# Designing a minibinder against a restriction endonuclease domain-containing protein

The target is a restriction endonuclease domain-containing protein, or possibly one domain of it.

Target sequence: MGPWSRYSPLQTPDPDTGTMNIEQTSSFAPLSRTPPNQPALPPSPPPTKKSSTSTSIASVRDLQHYCKDHSLLDEVKANEYTNIPLSKTFQPHYHITRIEQFIRCFDCYPTSILVRMPSPILEFVISGLEREYTIQQFLCGGKWQDVKLGRSSRVFLDNKNESRQPDIKFRHKQQHIPRVIIEVAYTQTEKGLDALASDYILKSDGEIKTVIGVNLNPWGKPSTVQEWKAVITDSDDPEYDEELRVERGPKKVFREADGSPANEEECITIPYSDFSDDSNAQEPGISISLQKIFEIYGGAEDMNTRSEVEEVDRPTKRVKCIGRTPSPIEQLKPEAEAKFLAAEKAAEDVGI

Starting binder sequence: METLLAEYDVEIQGRRFSLEAFVDDDDDSDYGTLTAYYDGKFVLSIPFPKKPTAKSLRRAKRSLEFIVNYALNEYIYQYGEEALEERLSR

The two are predicted to dock like this:
Amino acid sequence: MGPWSRYSPLQTPDPDTGTMNIEQTSSFAPLSRTPPNQPALPPSPPPTKKSSTSTSIASVRDLQHYCKDHSLLDEVKANEYTNIPLSKTFQPHYHITRIEQFIRCFDCYPTSILVRMPSPILEFVISGLEREYTIQQFLCGGKWQDVKLGRSSRVFLDNKNESRQPDIKFRHKQQHIPRVIIEVAYTQTEKGLDALASDYILKSDGEIKTVIGVNLNPWGKPSTVQEWKAVITDSDDPEYDEELRVERGPKKVFREADGSPANEEECITIPYSDFSDDSNAQEPGISISLQKIFEIYGGAEDMNTRSEVEEVDRPTKRVKCIGRTPSPIEQLKPEAEAKFLAAEKAAEDVGI
Amino acid sequence: METLLAEYDVEIQGRRFSLEAFVDDDDDSDYGTLTAYYDGKFVLSIPFPKKPTAKSLRRAKRSLEFIVNYALNEYIYQYGEEALEERLSR
Repeated sequence: MGPWSRYSPLQTPDPDTGTMNIEQTSSFAPLSRTPPNQPALPPSPPPTKKSSTSTSIASVRDLQHYCKDHSLLDEVKANEYTNIPLSKTFQPHYHITRIEQFIRCFDCYPTSILVRMPSPILEFVISGLEREYTIQQFLCGGKWQDVKLGRSSRVFLDNKNESRQPDIKFRHKQQHIPRVIIEVAYTQTEKGLDALASDYILKSDGEIKTVIGVNLNPWGKPSTVQEWKAVITDSDDPEYDEELRVERGPKKVFREADGSPANEEECITIPYSDFSDDSNAQEPGISISLQKIFEIYGGAEDMNTRSEVEEVDRPTKRVKCIGRTPSPIEQLKPEAEAKFLAAEKAAEDVGI
Repeated sequence: METLLAEYDVEIQGRRFSLEAFVDDDDDSDYGTLTAYYDGKFVLSIPFPKKPTAKSLRRAKRSLEFIVNYALNEYIYQYGEEALEERLSR
């Protein structure tokens, strides 16, 4: 059962990164916001040299050429989702730093790379979920302050042979790996999301305790949430001390196919016990209601629709920004401000 | 080794908060932490990209201010304003 086949429903771009945080003028960012799971135009390489069935990618240089030839480096084609098979002699996990120089969001499998280009709707939903968690963290207080919210930083699996960039991860400050992950999917098949969640748990040897899948499903299908949990029990096989299984929670509908809310009083829960190995932690879990998830998704769609209407109705105008300079009134120390101005572009590109 | 990149003193709902942006160079994460404090006590925090520009850091600051304001309102709605002052002192 290859993790590969379980990703195919995720039409790039997925989650992630491109931290589309609150920016006044970047509300224009979603001008090319096609949902990530809409059929991306497949790369159409009619060229005489390269066949779509070729497995000739055997180096980082070959991969970079392939990405150029198929316009995978162009962020303007934001909804392209591409699985790139690799030669068996090319192990992408040894080259992640080099690959990151030209692909911003990707997952590494043993013989392939999955390039992710998440849509604006996904980015809005991810941001909304992060905001709601942060609010609930404050309401709960206590030891929850030690649980750090991470974004699409890389998670290594299968003894570092594979890696993923999850949409949201939660890590206790004293732990090196996240114990809880949220994946947000747009039009991903249930089998694909199930495979991804199972891989997180099994290929981390149960160190990842909970995966929460939010499957947005576009028009015509119900939107759902589901939890996958690591279950470790004593083994009846004398060769092993423990058995690890993935327990699949019920699939909960939060929006019906007709757009009406469902199961509004039900919640997803991030249990504090996932972060505590040996403590008597008695902290309540953090819960996010399905009504809140429904509102987050509806808000993301409204933002995307308003931007598309404004673009269509807006007269053509060209705005040249002249003399853009650093803010003079911030309370930053002069040395820190100079450093930030020198690095101005690099940090804005990390989010994808 | 943690590095303080920025520090802000802001007023939210008549209360003064300190906002601090830290990165940990020894941490594998690509993110730093922008944290709000009230009277030296942790309130809440958000991530920001580890190598920010001045522009992206200002955006993270405004996002944190918005989230703090919203969290205070939610606490007041659920528990009342007198309870909020006790919560902020913990």

All structures and binding effects described here come from computation, not from measurement.

## Design 1: P47H, A54R and F66W

When P47H, A54R and F66W are applied to the starting binder, binding is predicted to strengthen greatly. In binder strand 4, P47 only rests against target L149. Histidine adds polar groups and a backbone NH that proline lacks: H47 hydrogen-bonds to target E130 and the L149 backbone, and packs against L149 and R151. In helix 1, A54 grazes target F340, whereas the longer, positive R54 lies against it and forms a salt bridge with E344. Nearby, W66 remains peripheral, as F66 was.

The binder also shifts, bringing strand 1 against target K333, A336 and K339. Positions 47 and 54 probably explain the gain, although neither is tested alone. This design becomes the parent, the best so far, on which further mutations are made.

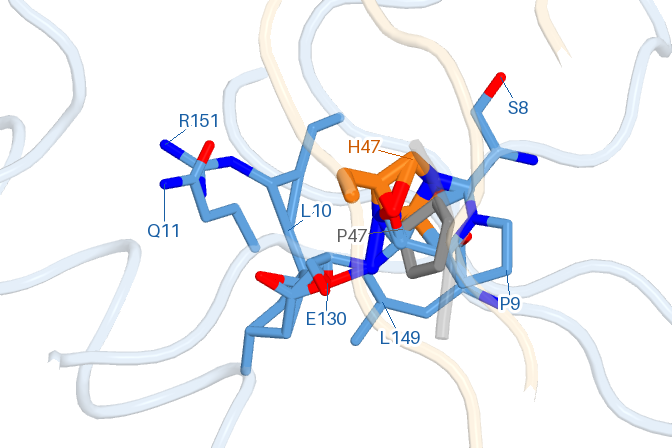
P47H is shown near target E130, L149 and R151, with the old side chain gray, the new one orange and target residues blue. The close-ups each come from a single predicted structure, whose polar contacts are dashed; only those that persist from model to model count as bonds in the text.

## Design 2: D30P and S63E

In the D30P and S63E variant, the predicted association with the target is stronger than in the parent. The binder's loop residue D30 gives up a salt bridge with target R104, but P30 still packs there and also reaches S152. Proline restricts the backbone and may hold the loop in a suitable shape. In helix 1, S63 has no lasting contact, while E63 pairs with target R131. The pose shifts, and either mutation could be responsible for the improvement. Both are carried forward in the new parent.

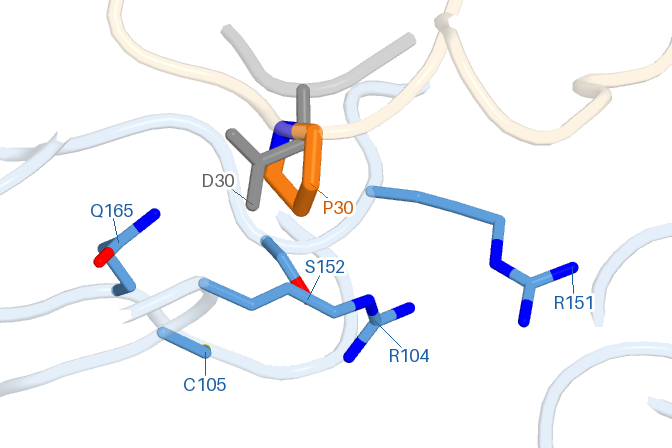
D30P is shown near target R104, R151 and S152.

## Design 3: E7Q, F42L and R58H

Comparing E7Q, F42L and R58H with the parent gives a roughly equivalent prediction. Neutral Q7 in strand 1 loses the salt bridge that E7 makes with target K333. In strand 4, the smaller L42 loses the packing of F42 against target Q137 and Q145. Position 58 in helix 1 has no steady contact before or after. The lost interactions appear dispensable, or are offset as the binder moves and its R59 meets target D16. The parent is retained.

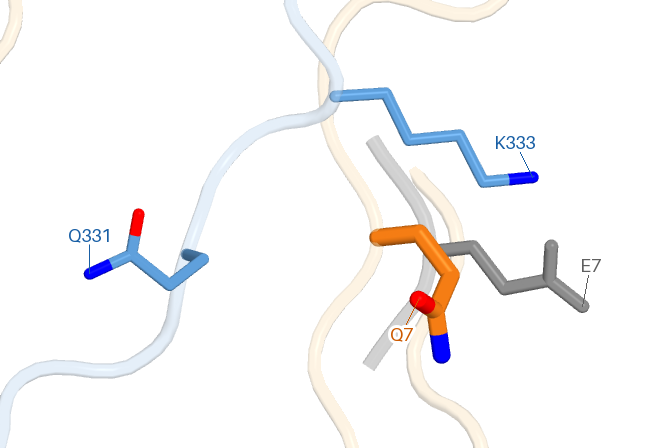
E7Q is shown near target Q331 and K333.

## Design 4: D27L and S29M

Predicted affinity after D27L and S29M stands far below that of the parent. Both lie in the binder loop before strand 3. D27 only brushes target S153, and L27 finds a hydrophobic partner in I96. However, S29 hydrogen-bonds to the target R151 backbone and packs against S153, while M29, larger and lacking a hydroxyl, does neither. As the pose changes, binder P30 leaves target R104 and binder Y31 loses its bond to E123. The new greasy contact seems a poor exchange for this network, and the mutations are discarded.

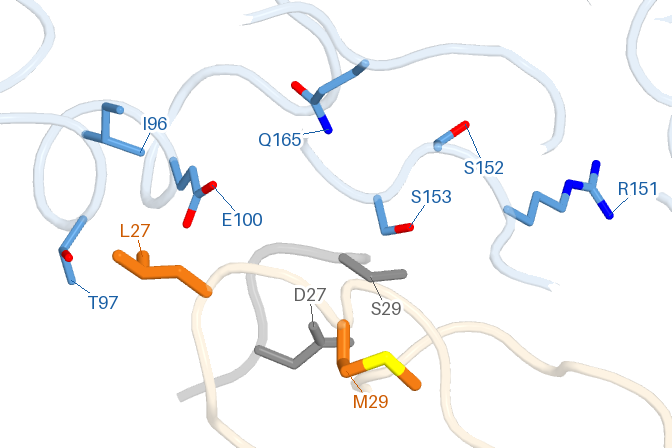
S29M and D27L are shown near target I96, R151 and S153.

## Design 5: E63D and E74M

E63D and E74M in the binder, compared with the parent, produce about the same modelled binding. Both sit in helix 1. Aspartate is one carbon shorter than glutamate, and D63 no longer reaches target R131. M74 packs against target L139 just as E74 does. Unless the methionine or new packing elsewhere compensates, the R131 salt bridge contributes little, which hints that D30P matters more in design 2. The parent stays.

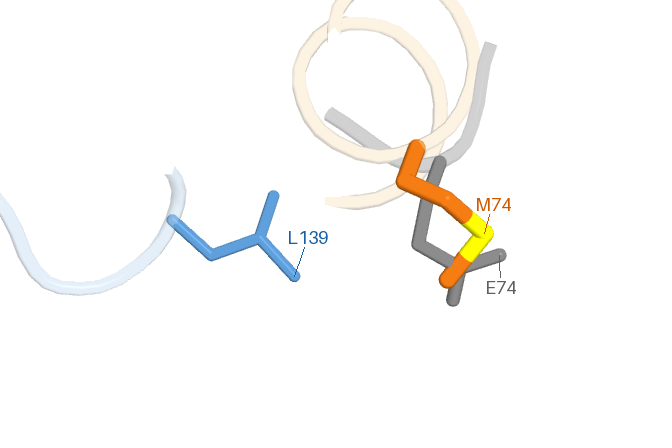
E74M is shown beside target L139.

## Design 6: P30D and R87L

When P30D and R87L are applied, binding is expected to weaken sharply. Restoring D30 recovers the salt bridge with target R104 but gives up the S152 contact and proline's rigidity. In helix 2, L87 still touches target F138 but cannot donate the hydrogen bond that R87 makes to its backbone. The binder shifts, and its L84 and L88 also leave F138. Because the loop and helix 2 are disturbed together, the loss cannot be assigned to one mutation. Neither is kept.

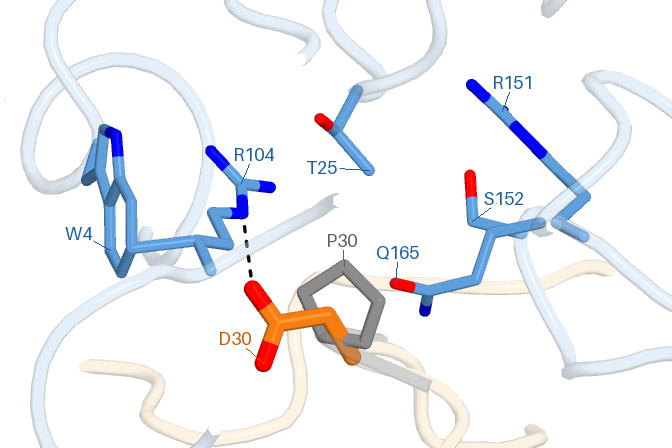
P30D is shown near target R104, R151 and S152.

## Design 7: H47Y, E74R and L84T

In the H47Y, E74R and L84T variant, the computed interaction is much weaker than in the parent. Y47 preserves the contacts with target L149 and R151 but loses the hydrogen bonds to E130, perhaps because its larger ring fits differently. Binder S45, in the same strand, loses its bond to target T134. R74 still packs against target L139 despite the charge reversal, while the small T84 in helix 2 loses touch with F138. Loosening of strand 4 is a plausible cause, and the parent is kept.

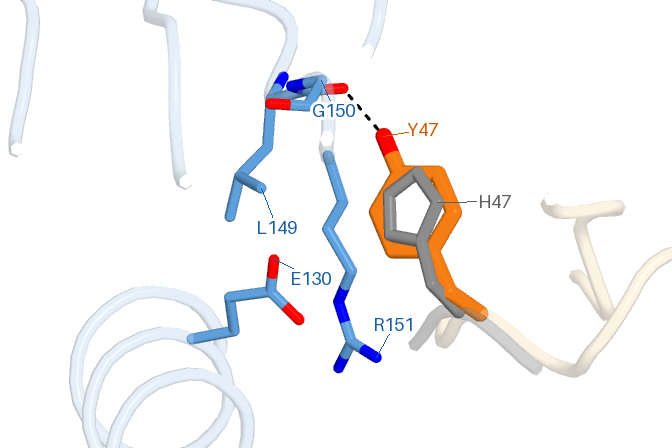
H47Y is shown near target E130, L149 and R151.

## Design 8: R54K, E74P and L84F

Setting R54K, E74P and L84F against the parent gives a far poorer prediction. In the parent, R54 bridges target E337 and E344 and lies against F340. K54 keeps the charge but only skims E344, suggesting that arginine's broad guanidinium group matters. P74 loses target L139 and may also distort helix 1, since proline interrupts helical hydrogen bonding. F84 maintains contact with target F138. Positions 54 and 74 are both credible causes, and the design is set aside.

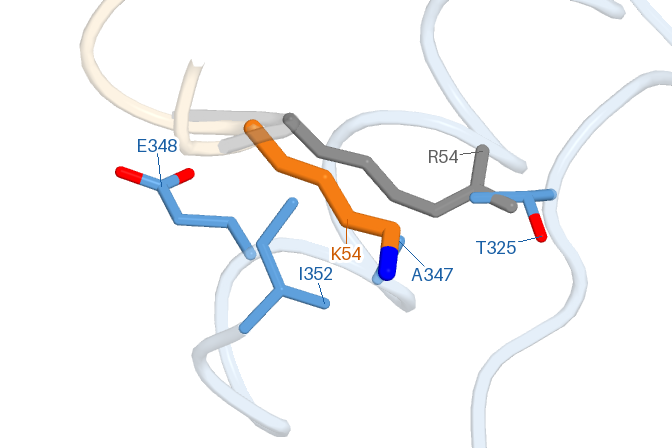
R54K is shown near target A347 and E348, with the parent laid onto the variant's pose.

## Design 9: L4Y, D28E and H47M

Modelled affinity after L4Y, D28E and H47M falls far below that of the parent. Y4 in strand 1 packs against target K333 as L4 does. In the loop, E28 loses the packing and backbone hydrogen bond that D28 makes with target R154, and binder S29 and P30 lose contacts too. M47 packs against target L149 and R151 but makes none of histidine's hydrogen bonds. As in design 7, losing E130 accompanies a large predicted decline, although the displaced loop may share the blame. The parent is unchanged.

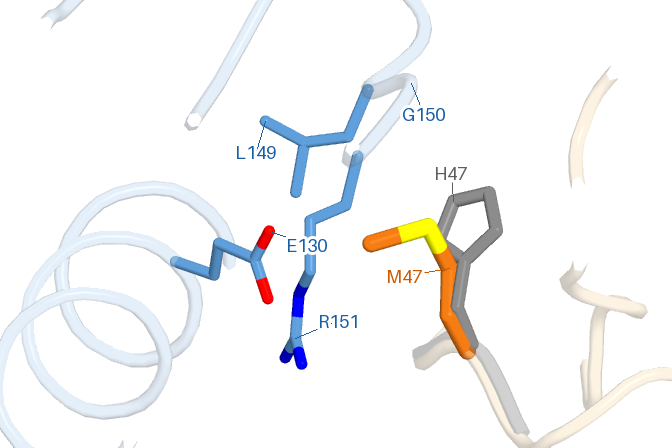
H47M is shown near target E130, L149 and R151, with the parent laid onto the variant's pose.

## Design 10: K51F and L84M

K51F and L84M, compared with the parent, produce essentially equivalent predicted binding. Loop position 51 only grazes target A343 as either lysine or phenylalanine, so the aromatic ring finds little to bury itself against. M84 loses the contact with target F138 at no evident cost, suggesting that the declines in designs 7 and 8 arise mainly at other positions. Neither mutation is adopted.

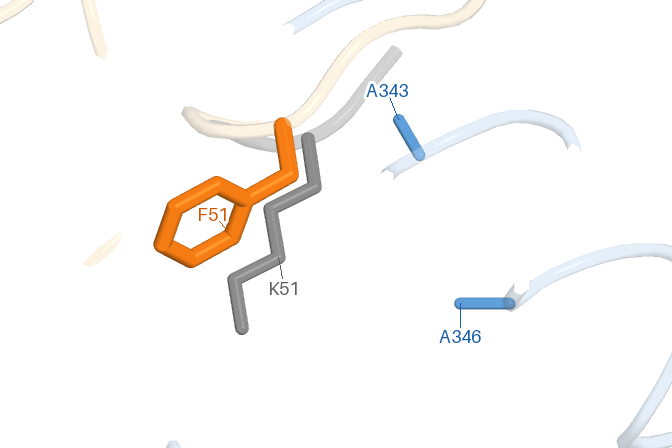
K51F is shown near target A343 and A346.

## Design 11: P30L, L44F and E74Y

When P30L, L44F and E74Y are applied, binding is predicted to weaken greatly. The variant cannot be placed reliably on the target, so its contacts offer no explanation. In the parent, P30 packs against target R104 and S152, L44 in strand 4 lightly touches T134 and F138, and E74 rests on L139. A more flexible loop or crowding by the new aromatic rings could be responsible. The parent remains.

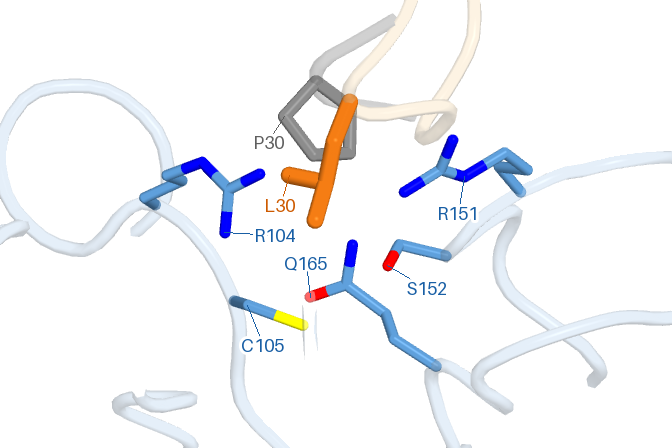
P30L is shown near target R104, R151 and S152, with the variant laid onto the parent's pose.

## Design 12: E11S and Y31T

In the E11S and Y31T variant, predicted binding is much weaker than in the parent. The short S11 in strand 1 loses the contact of E11 with target R324. In strand 3, Y31 combines a broad ring with a hydroxyl, packing against target R104, R151 and S152 and hydrogen-bonding to R104, E123 and R151. T31 retains only the R151 packing, and neighbouring P30 leaves R104. The tyrosine is probably the greater loss, and both mutations are dropped.

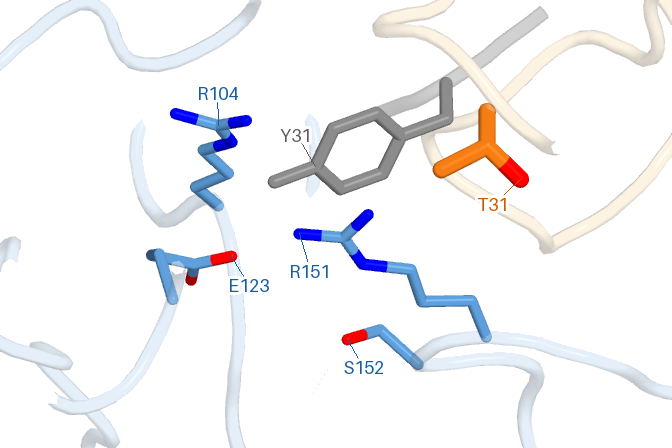
Y31T is shown near target R104, E123, R151 and S152.

## Design 13: Y31S and L72N

Measured against the parent's prediction, Y31S and L72N rank far lower. S31 makes no stable contact, and binder D28 and S29 lose their hydrogen bonds to the target backbone. In helix 1, polar N72 only brushes the target F138 ring that L72 packs against. Both mutations may contribute, but with design 12 the result suggests that a hydroxyl cannot replace tyrosine's ring and reach. Neither is carried forward.

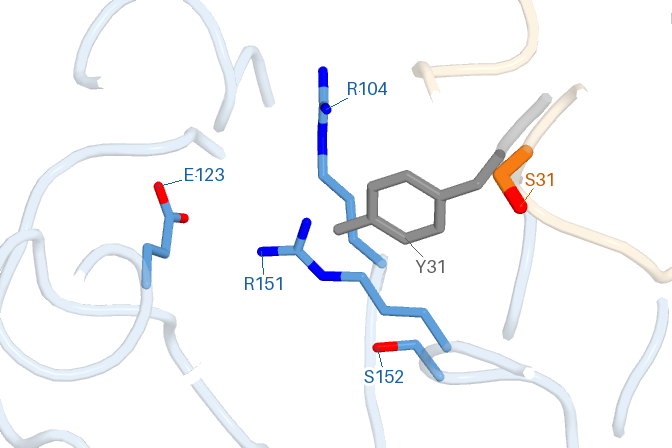
Y31S is shown near target R104, E123, R151 and S152.

## The resulting binder

The best overall is design 2, carrying P47H, A54R, F66W, D30P and S63E. It is predicted to bind far better than the starting binder, with a confidently modelled interface.

Final binder sequence: METLLAEYDVEIQGRRFSLEAFVDDDDDSPYGTLTAYYDGKFVLSIHFPKKPTRKSLRRAKRELEWIVNYALNEYIYQYGEEALEERLSR

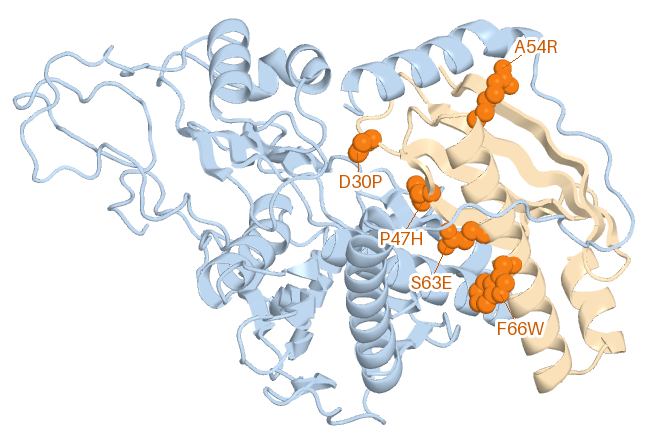
The final complex is shown with the target pale blue, the binder pale orange and the side chains that differ from the start as orange spheres.

## What the target wants from a binder

The predictions favor histidine at binder position 47, bonding to target E130 and L149, and arginine at 54, spanning E337, F340 and E344. They favor D28, S29, a rigid P30 and an aromatic, hydrogen-bonding Y31 against target R104, E123 and R151 through R154. Around target F138, they favor keeping hydrophobic binder residues such as V43, L72, Y75 and L88, with R87 bonding to the backbone. Since the mutations come in groups, these assignments remain inferences.

Binder positions 7, 42, 51, 58, 63 and 84 appear more forgiving, and 74 accepts methionine. The predictions argue against shrinking Y31, replacing P30, putting proline within helix 1, or trading the hydrogen bonds at 29, 47 and 87 for hydrophobic bulk.